The target was the intraflagellar transport protein 25 homolog from stony corals (Scleractinia), and the binder was a nanobody (VHH).

Target sequence: MFDVALSSAGATIALATSFDENHPPENIIDGSLDTFWPTTGMFPQEFIITFSALMSIGNIKLLSSNVKALSIEKSTKTEALDFEPLVDKEYEHSEGQMQRDEIKIPVTSACHLKFVIKSGFDHFVSIHNVSVDGTAVH

Starting nanobody: QLQLVESGGGLVQAGGSLRLSCTASGSSFEMGWFRQGPGKEREFVASILIGNGNTMYVDSVKGRFTISRDNAKNTLYLQMNSLKSEDTAVYYCAAYDFLGGRLLRHWGKGTRVTVSS

Backbone model:
């Protein structure tokens, strides 16, 4: 088991609907808790993490700020297509505090995870880290 | 510490224009304007990303308000045109930064805008 979402493990950001050149979406998967990716437009906003291979995963850890409603979807296709629902989350407002969530899921296969930020407690949210416990299938 | 100083508020007739300014003592990744009308909660008006200049507006001000920034002066502007009585509020400059993994939201003191009919 290792963090299959790390850029150093071969993961990439296949899509992000918001961009700030000083806080790029790769900050989500760099393993640093001191970097972040902010949303830069109206909700919903989304990003896609693509793993280096098909992975077996069971645990998603999220560090964020101001997220209210979030959906996570997965795909097993080679391309980041045909996403299916995995989990929905709704967070309480905790002003000035970071949101730390460890999302346990039934073990499943994925090449891609899509995070859909449906709403926030401010006009923007920030994603500081996503880590995913998993291993390569085969 | 980031400091924000607003100016440009005043009394204006409906249909008129005002330009608000906010001078920041430091940098941030995003700046914006909020407003608080009589008996209301503070609400988002507009924001601008410092890095690429992308803007966001609440629907009620789209087409009437323009947010902009002068990087050399470290100054945020809000050009308010076609003002309505419902725009009467105290307008606050805001700046957003993360320090030590914590969200830091900095507010100015506010500048009053009164729109008379």
């Amino acid at each position: 088991m290792f963090d299959v979402a790390l850029s150093s493990a071969g993961a990439t950001i296949a899509l992000a609907t918001s961009f700030d050149e000083n806080h790029p979406p790769e900050n989500i998967i760099d393993g640093s808790l001191d970097t972040f990716w902010p949303t830069t437009g109206m909700f919903p906003q989304e990003f896609i993490i693509t793993f280096s291979a098909l992975m077996s995963i069971g645990n998603i850890k999220l560090l964020s700020s101001n997220v209210k409603a979030l959906s996570i979807e997965k795909s097993t296709k080679t391309e980041a297509l045909d996403f299916e629902p995995l989990v929905d989350k709704e967070y309480e407002h905790s002003e000035g505090q970071m949101q730390r969530d460890e999302i346990k899921i039934p073990v499943t296969s994925a090449c891609h995870l899509k995070f859909v930020i449906k709403s926030g407690f401010d006009h923007f949210v920030s994603i500081h880290n996503v880590s995913v416990d998993g291993t390569a299938v085969h | 510490q980031l400091q924000l100083v607003e100016s440009g508020g005043g009394l204006v007739q409906a249909g008129g224009s005002l330009r608000l300014s906010c001078t920041a003592s430091g940098s941030s990744f995003e700046m914006g304007w909020f407003r608080q009308g009589p008996g209301k909660e503070r609400e988002f008006v507009a924001s601008i990303l410092i890095g690429n200049g992308n803007t966001m507006y609440v629907d009620s001000v789209k087409g009437r308000f323009t947010i902009s920034r002068d990087n050399a002066k470290n100054t945020l502007y809000l050009q308010m045109n076609s003002l309505k009585s419902e725009d009467t509020a105290v307008y606050y400059c805001a700046a957003y930064d993360f320090l030590g993994g914590r969200l830091l939201r900095h507010w100015g003191k506010g500048t009053r805008v009164t729109v008379s009919s």

The site consisted mostly of loops. The starting nanobody gathered around the target's Asp122, His123 and Phe124, and also reached His23, Phe36, Pro38, Thr40 to Met42, and Glu95. Residues are numbered sequentially along each chain, not by an antibody scheme.

All structures and effects were computed rather than measured, by comparing predicted interfaces. Each trial made one change to the parent, the best design up to that point.

## Trial 1: G101L

Gly101, in the nanobody's CDR3 loop, only grazed the target's Met98. With leucine there, the design scored far above the parent, and the change was carried forward. Leu101 lay against target Leu33 and Met98, probably covering a hydrophobic patch that glycine had left open. Elsewhere, binder Leu49 reached target Asp20, binder Phe98 reached Met98, and binder Leu103 formed a backbone-to-backbone hydrogen bond with target Gly96.

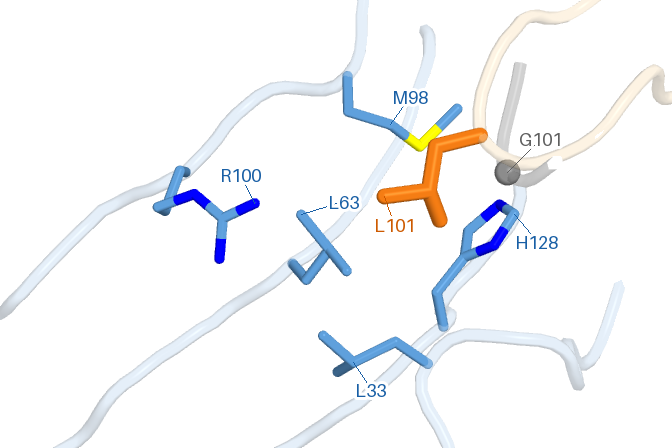
G101L, with the old residue in gray, the new one in orange, and target Leu33, Leu63, Met98, Arg100 and His128 in blue. Each close-up shows one of several predicted models, with close polar atoms joined by dashes; a bond that most other predictions lack is treated as absent in the text.

## Trial 2: Y96L

Tyr96 of CDR3 hydrogen-bonded to target Asp122 and rested against Asp122, His123 and Phe124. Its replacement by leucine was predicted to be strongly deleterious. The variant could not be placed reliably on the target, so no new contacts could be read. Leucine lacks both the ring and the hydroxyl, and either loss may have mattered.

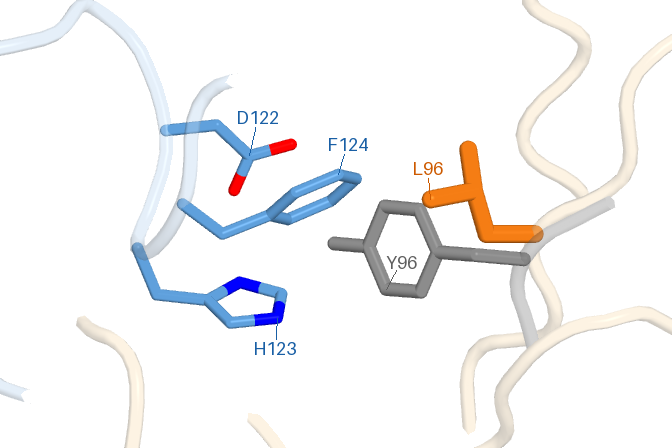
Y96L beside target Asp122, His123 and Phe124.

## Trial 3: E30D

In CDR1, Glu30 leaned on target His123 and made a hydrogen bond to it. The predicted effect of aspartate was sharply negative, and the binding arrangement became uncertain. Aspartate keeps the charge but is a methylene shorter, which suggests that the carboxylate needed glutamate's reach.

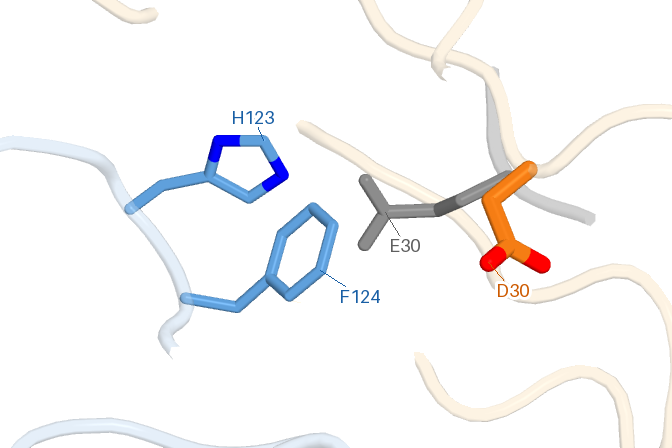
E30D with target His123 and Phe124.

## Trial 4: G51F

Gly51, in CDR2, brushed the target's Glu21 and Asn22. The phenylalanine variant scored far below the parent and gave no dependable complex. A large hydrophobic ring may have been hard to accommodate beside this polar target loop.

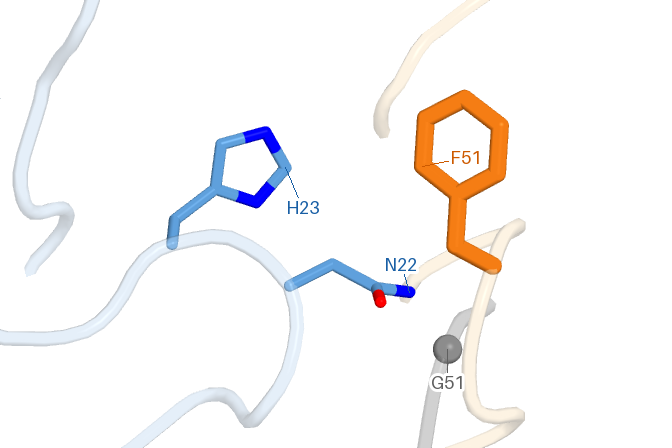
G51F near target Asn22 and His23.

## Trial 5: M56Y

Just past CDR2, Met56 stretched across target Thr40, Gly41, Met42 and His123. Tyrosine was predicted to be very damaging here. The nanobody's position was left unresolved, but a flexible methionine could plausibly follow this surface where a rigid, wider ring could not.

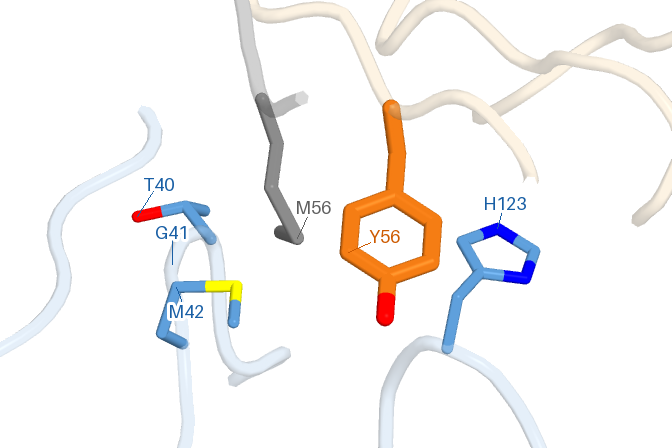
M56Y alongside target Thr40, Gly41, Met42 and His123.

## Trial 6: G51V

Valine replaced binder Gly51, at the fringe of target Glu21 and Asn22. The modelled interaction got much weaker, with no trustworthy structure to inspect. Valine branches close to the backbone, so it may have crowded the polar loop or strained the CDR2 turn.

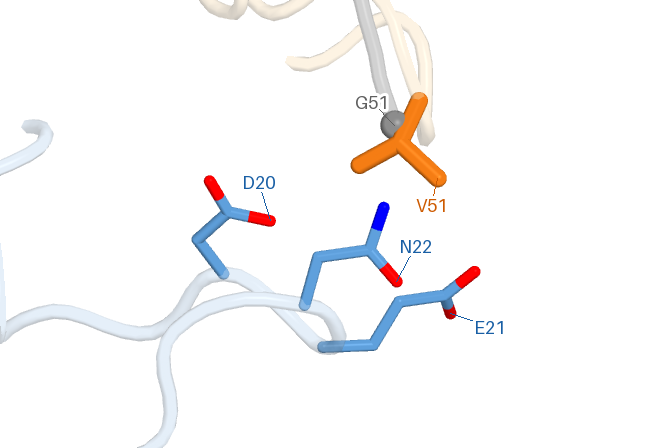
G51V with target Asp20, Glu21 and Asn22.

## Trial 7: S47Y

Ser47, on the strand leading into CDR2, made only faint contact with target His123. Tyrosine had a large negative predicted effect, and no well-defined complex emerged. Binder Glu30, Phe34, Phe44, Met56 and Tyr96 already surrounded that histidine, probably leaving too little room for another ring.

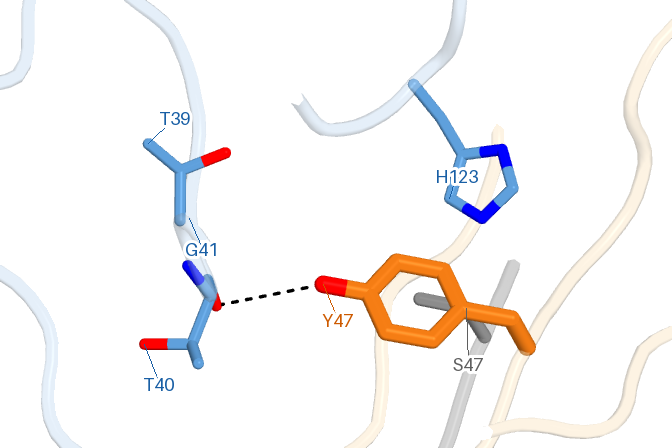
S47Y near target Thr39, Thr40, Gly41 and His123.

## Trial 8: D97E

Asp97 sat between Tyr96 and Phe98 in CDR3 and had no persistent contact with the target. Glutamate was predicted to be beneficial, and it joined G101L in the parent. Glu97 also stayed clear of the target, while binder Phe29 lost touch with target Pro38. The contacts did not explain the gain.

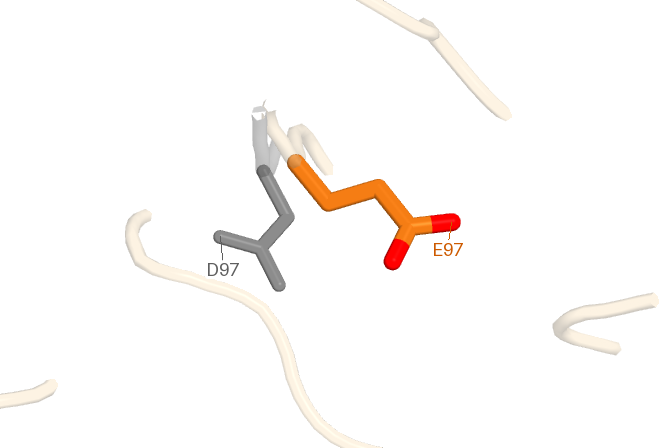
D97E, with no target residue close enough to be drawn.

## Trial 9: L49F

At the start of CDR2, Leu49 rested on target Asp20 and Thr40. The modelled interaction got stronger with phenylalanine, and the change was kept. Phe49 retained those partners and added target Pro38. Aromatic rings stack well on proline, which may account for the gain. Nearby, binder Asn52 formed a hydrogen bond to the backbone of target Phe19 and binder Asn54 met Thr40, although binder Met56 parted from target Met42.

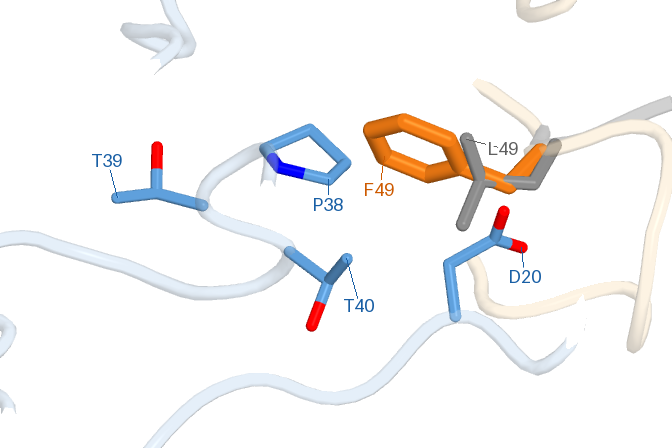
L49F with target Asp20, Pro38, Thr39 and Thr40.

## Trial 10: G51A

Binder Gly51 now skimmed target Asp20, Glu21 and Asn22. Adding a methyl group gave a design that scored below the parent. Ala51 settled against Asn22, but binder Asn54 came away from target Thr40. Even a small nonpolar group seemed to disturb CDR2 while offering this polar patch little in return.

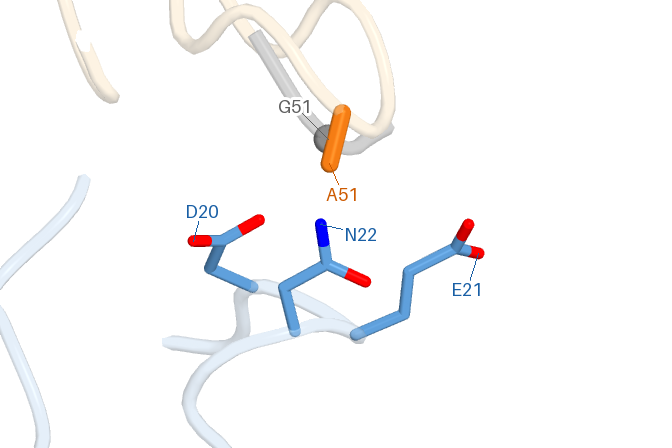
G51A beside target Asp20, Glu21 and Asn22.

## Trial 11: F98I

Phe98 of CDR3 lay against target Phe36, Met98 and His128. Isoleucine was predicted to be highly deleterious. It still reached Phe36 and His128 but not Met98, and binder Asn54 lost target Thr40. Hydrophobicity alone appeared insufficient, perhaps because a broad, flat ring fits these aromatic neighbours better than a branched chain.

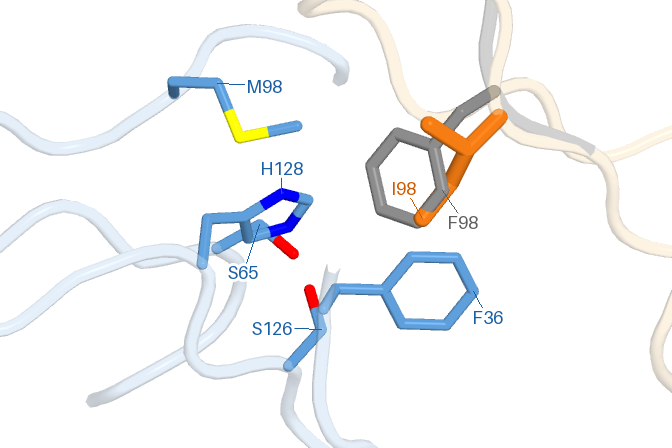
F98I among target Phe36, Ser65, Met98, Ser126 and His128.

## Trial 12: G51F

Phenylalanine again replaced binder Gly51, which lightly touched target Asp20, Glu21 and Asn22, this time in a parent that included D97E and L49F. The predicted effect was strongly negative. Phe51 pressed on target Asn22 and His23, binder Asn52 traded contact with Glu21 for Asp20, and binder Ser47 closed on target His123 with a hydrogen bond. The added contacts did not explain the decline, which may have reflected the cost of fitting a ring into this turn.

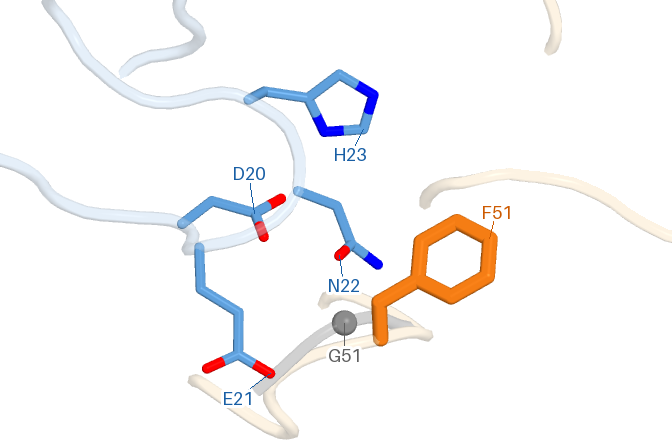
G51F with target Asp20, Glu21, Asn22 and His23.

## Trial 13: N52G

Asn52 in CDR2 hydrogen-bonded to the backbone of target Phe19 and lay against Glu21. Removing its side chain was predicted to be advantageous, and this variant became the parent. Gly52 only brushed target Asp20 and Glu21, while binder Ser47 made firmer contact with target His123. Glycine may have let the turn relax enough to outweigh the lost bond, though the contacts alone did not establish this.

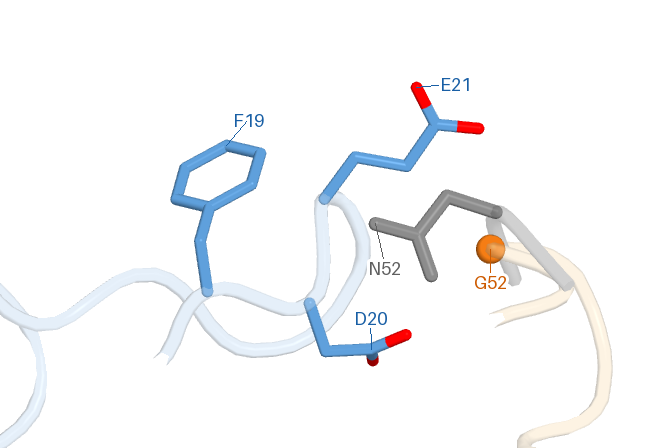
N52G near target Phe19, Asp20 and Glu21.

## Trial 14: F49Q

Binder Phe49 covered target Asp20, Pro38 and Thr40. With glutamine in its place, the modelled interaction got weaker. Gln49 kept Asp20 and Thr40 but lost Pro38, which binder Phe29 now touched instead. Leucine had also missed the proline, supporting the idea that a ring reaching it was useful at position 49.

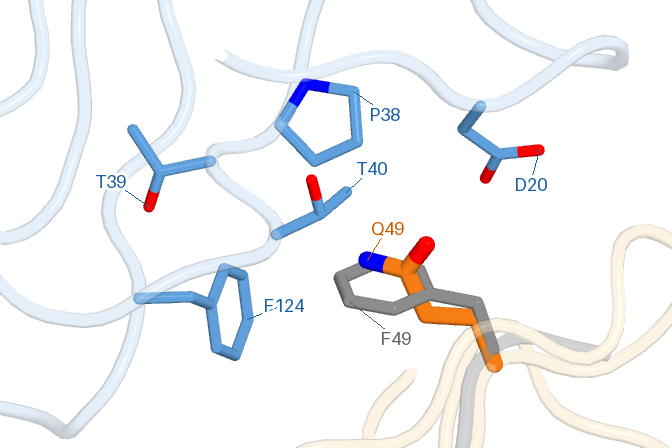
F49Q with target Asp20, Pro38, Thr39, Thr40 and Phe124.

## Trial 15: L103Q

Leu103 in CDR3 sat against target Gly96 and Phe124 and shared a main-chain hydrogen bond with Gly96. The glutamine variant scored below the parent. Gln103 preserved the Gly96 contacts and hydrogen-bonded to target Ser65 and the backbone of Gln97, but left Phe124.

Binder Tyr96 gave up target Asp122 for a hydrogen bond to Ser65, and binder Glu30 no longer lay closely against target His123. Binder Phe29 gained target Pro38, and binder Asn54 hydrogen-bonded to target Asp20. The new polar bonds apparently could not repay the disruption around target Asp122 to Phe124.

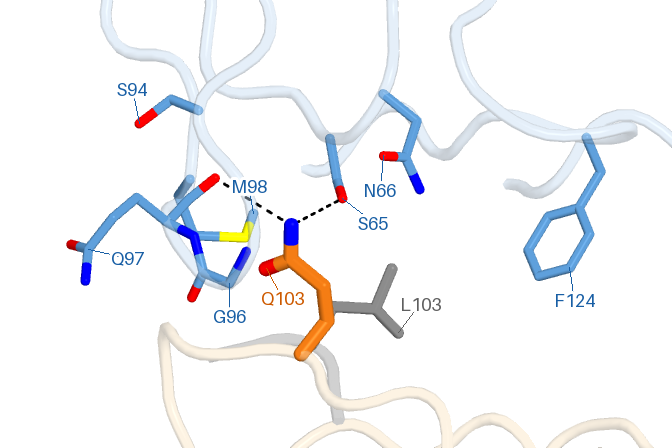
L103Q among target Ser65, Gly96, Gln97, Met98 and Phe124.

## Trial 16: Y96V

Binder Tyr96 still spanned target Asp122, His123 and Phe124, with a hydrogen bond to the aspartate. Valine was predicted to be severely damaging. Val96 reached only Phe124, and the salt bridge between binder Arg105 and target Glu95 disappeared. Together with Y96L, this suggested that shorter aliphatic side chains could not supply tyrosine's reach and polar tip.

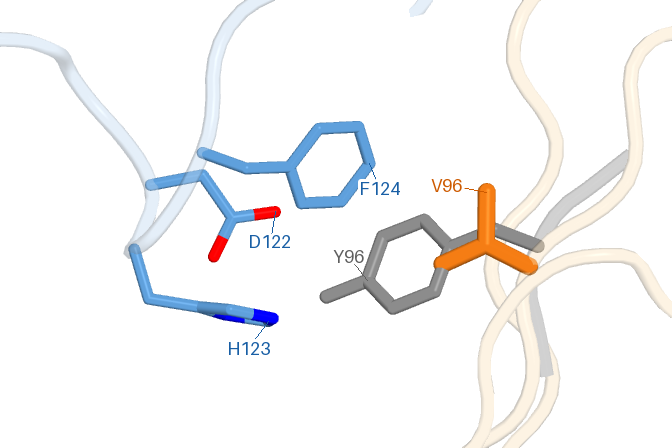
Y96V beside target Asp122, His123 and Phe124.

## Trial 17: F98P

In this parent, binder Phe98 contacted target Phe36 and His128. The design with proline scored far below it. Pro98 had no lasting contact with the target, binder Glu30 and Tyr96 lost their close fit against target His123, and binder Leu101 left target Met98. Binder Arg102 gained a hydrogen bond to the backbone of target Gly96, and binder Leu103 reached His128. Besides removing the aromatic ring, proline probably reshaped CDR3 by constraining its backbone.

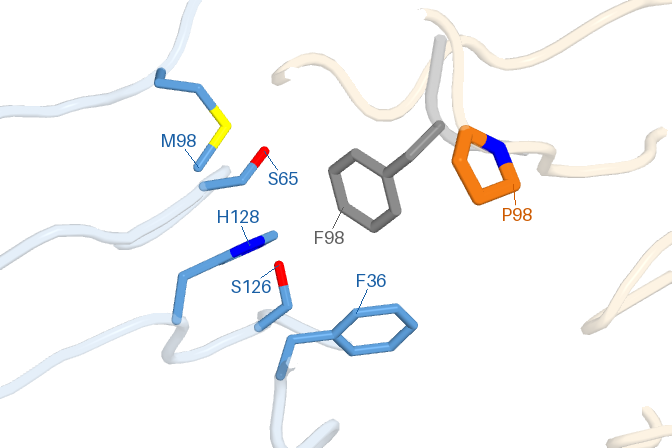
F98P with target Phe36, Ser65, Met98, Ser126 and His128.

## Trial 18: G51S

Binder Gly51, in glancing contact with target Glu21 and Asn22, was changed to serine. The change was predicted to be neutral, and the parent was retained. Ser51 hydrogen-bonded to target Asp20 and rested on Asn22, while binder Leu103 fitted less closely against target Gly96. The hydroxyl's bond may have offset the cost of a side chain here, a compensation unavailable to alanine, valine or phenylalanine.

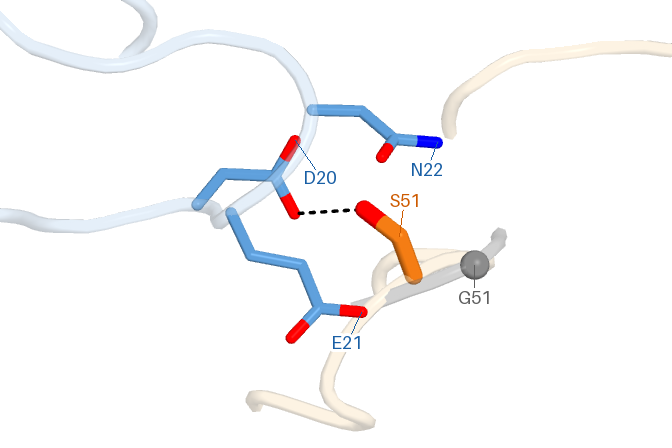
G51S near target Asp20, Glu21 and Asn22.

## The best design

The best design combined G101L, D97E, L49F and N52G, and its modelled interaction was far stronger than that of the starting nanobody.

Final sequence: QLQLVESGGGLVQAGGSLRLSCTASGSSFEMGWFRQGPGKEREFVASIFIGGGNTMYVDSVKGRFTISRDNAKNTLYLQMNSLKSEDTAVYYCAAYEFLGLRLLRHWGKGTRVTVSS

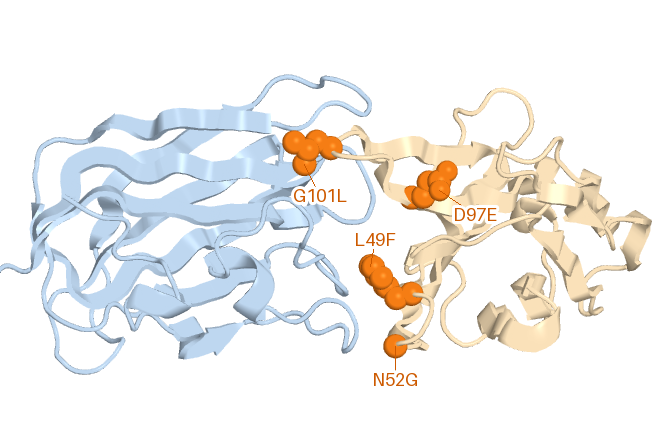
The whole final complex, with the target in pale blue, the binder in pale orange and the side chains that differ from the start as orange spheres.

## What this target wants from a binder

The predictions favored a binder that enclosed target His123, here with Glu30, Phe34, Phe44, Ser47, Met56 and Tyr96. Among the variants tried, they preferred the longer acid at binder position 30, a small residue at 47, flexible methionine at 56, and tyrosine at 96 to bond with target Asp122. Binder Arg105 added salt bridges to target Glu95 and Asp122, and binder Phe29 lay on target His23, Phe36 and Phe124, though neither position was varied.

Around this core, they favored hydrophobic cover from the binder: Leu101 on target Leu33 and Met98, Phe98 on Phe36 and His128, Leu103 on Phe124, and Phe49 on Pro38. Facing the target's polar Asp20 to Asn22 loop, glycine suited binder positions 51 and 52, with serine tolerated at 51. Glutamate was preferred at 97 for reasons the contacts did not reveal.

The predictions argued against bulky rings at binder positions 47 and 56, nonpolar side chains at 51, loss of the aromatic rings at 49, 96 and 98, and trading the hydrophobic contact at 103 for extra hydrogen bonds.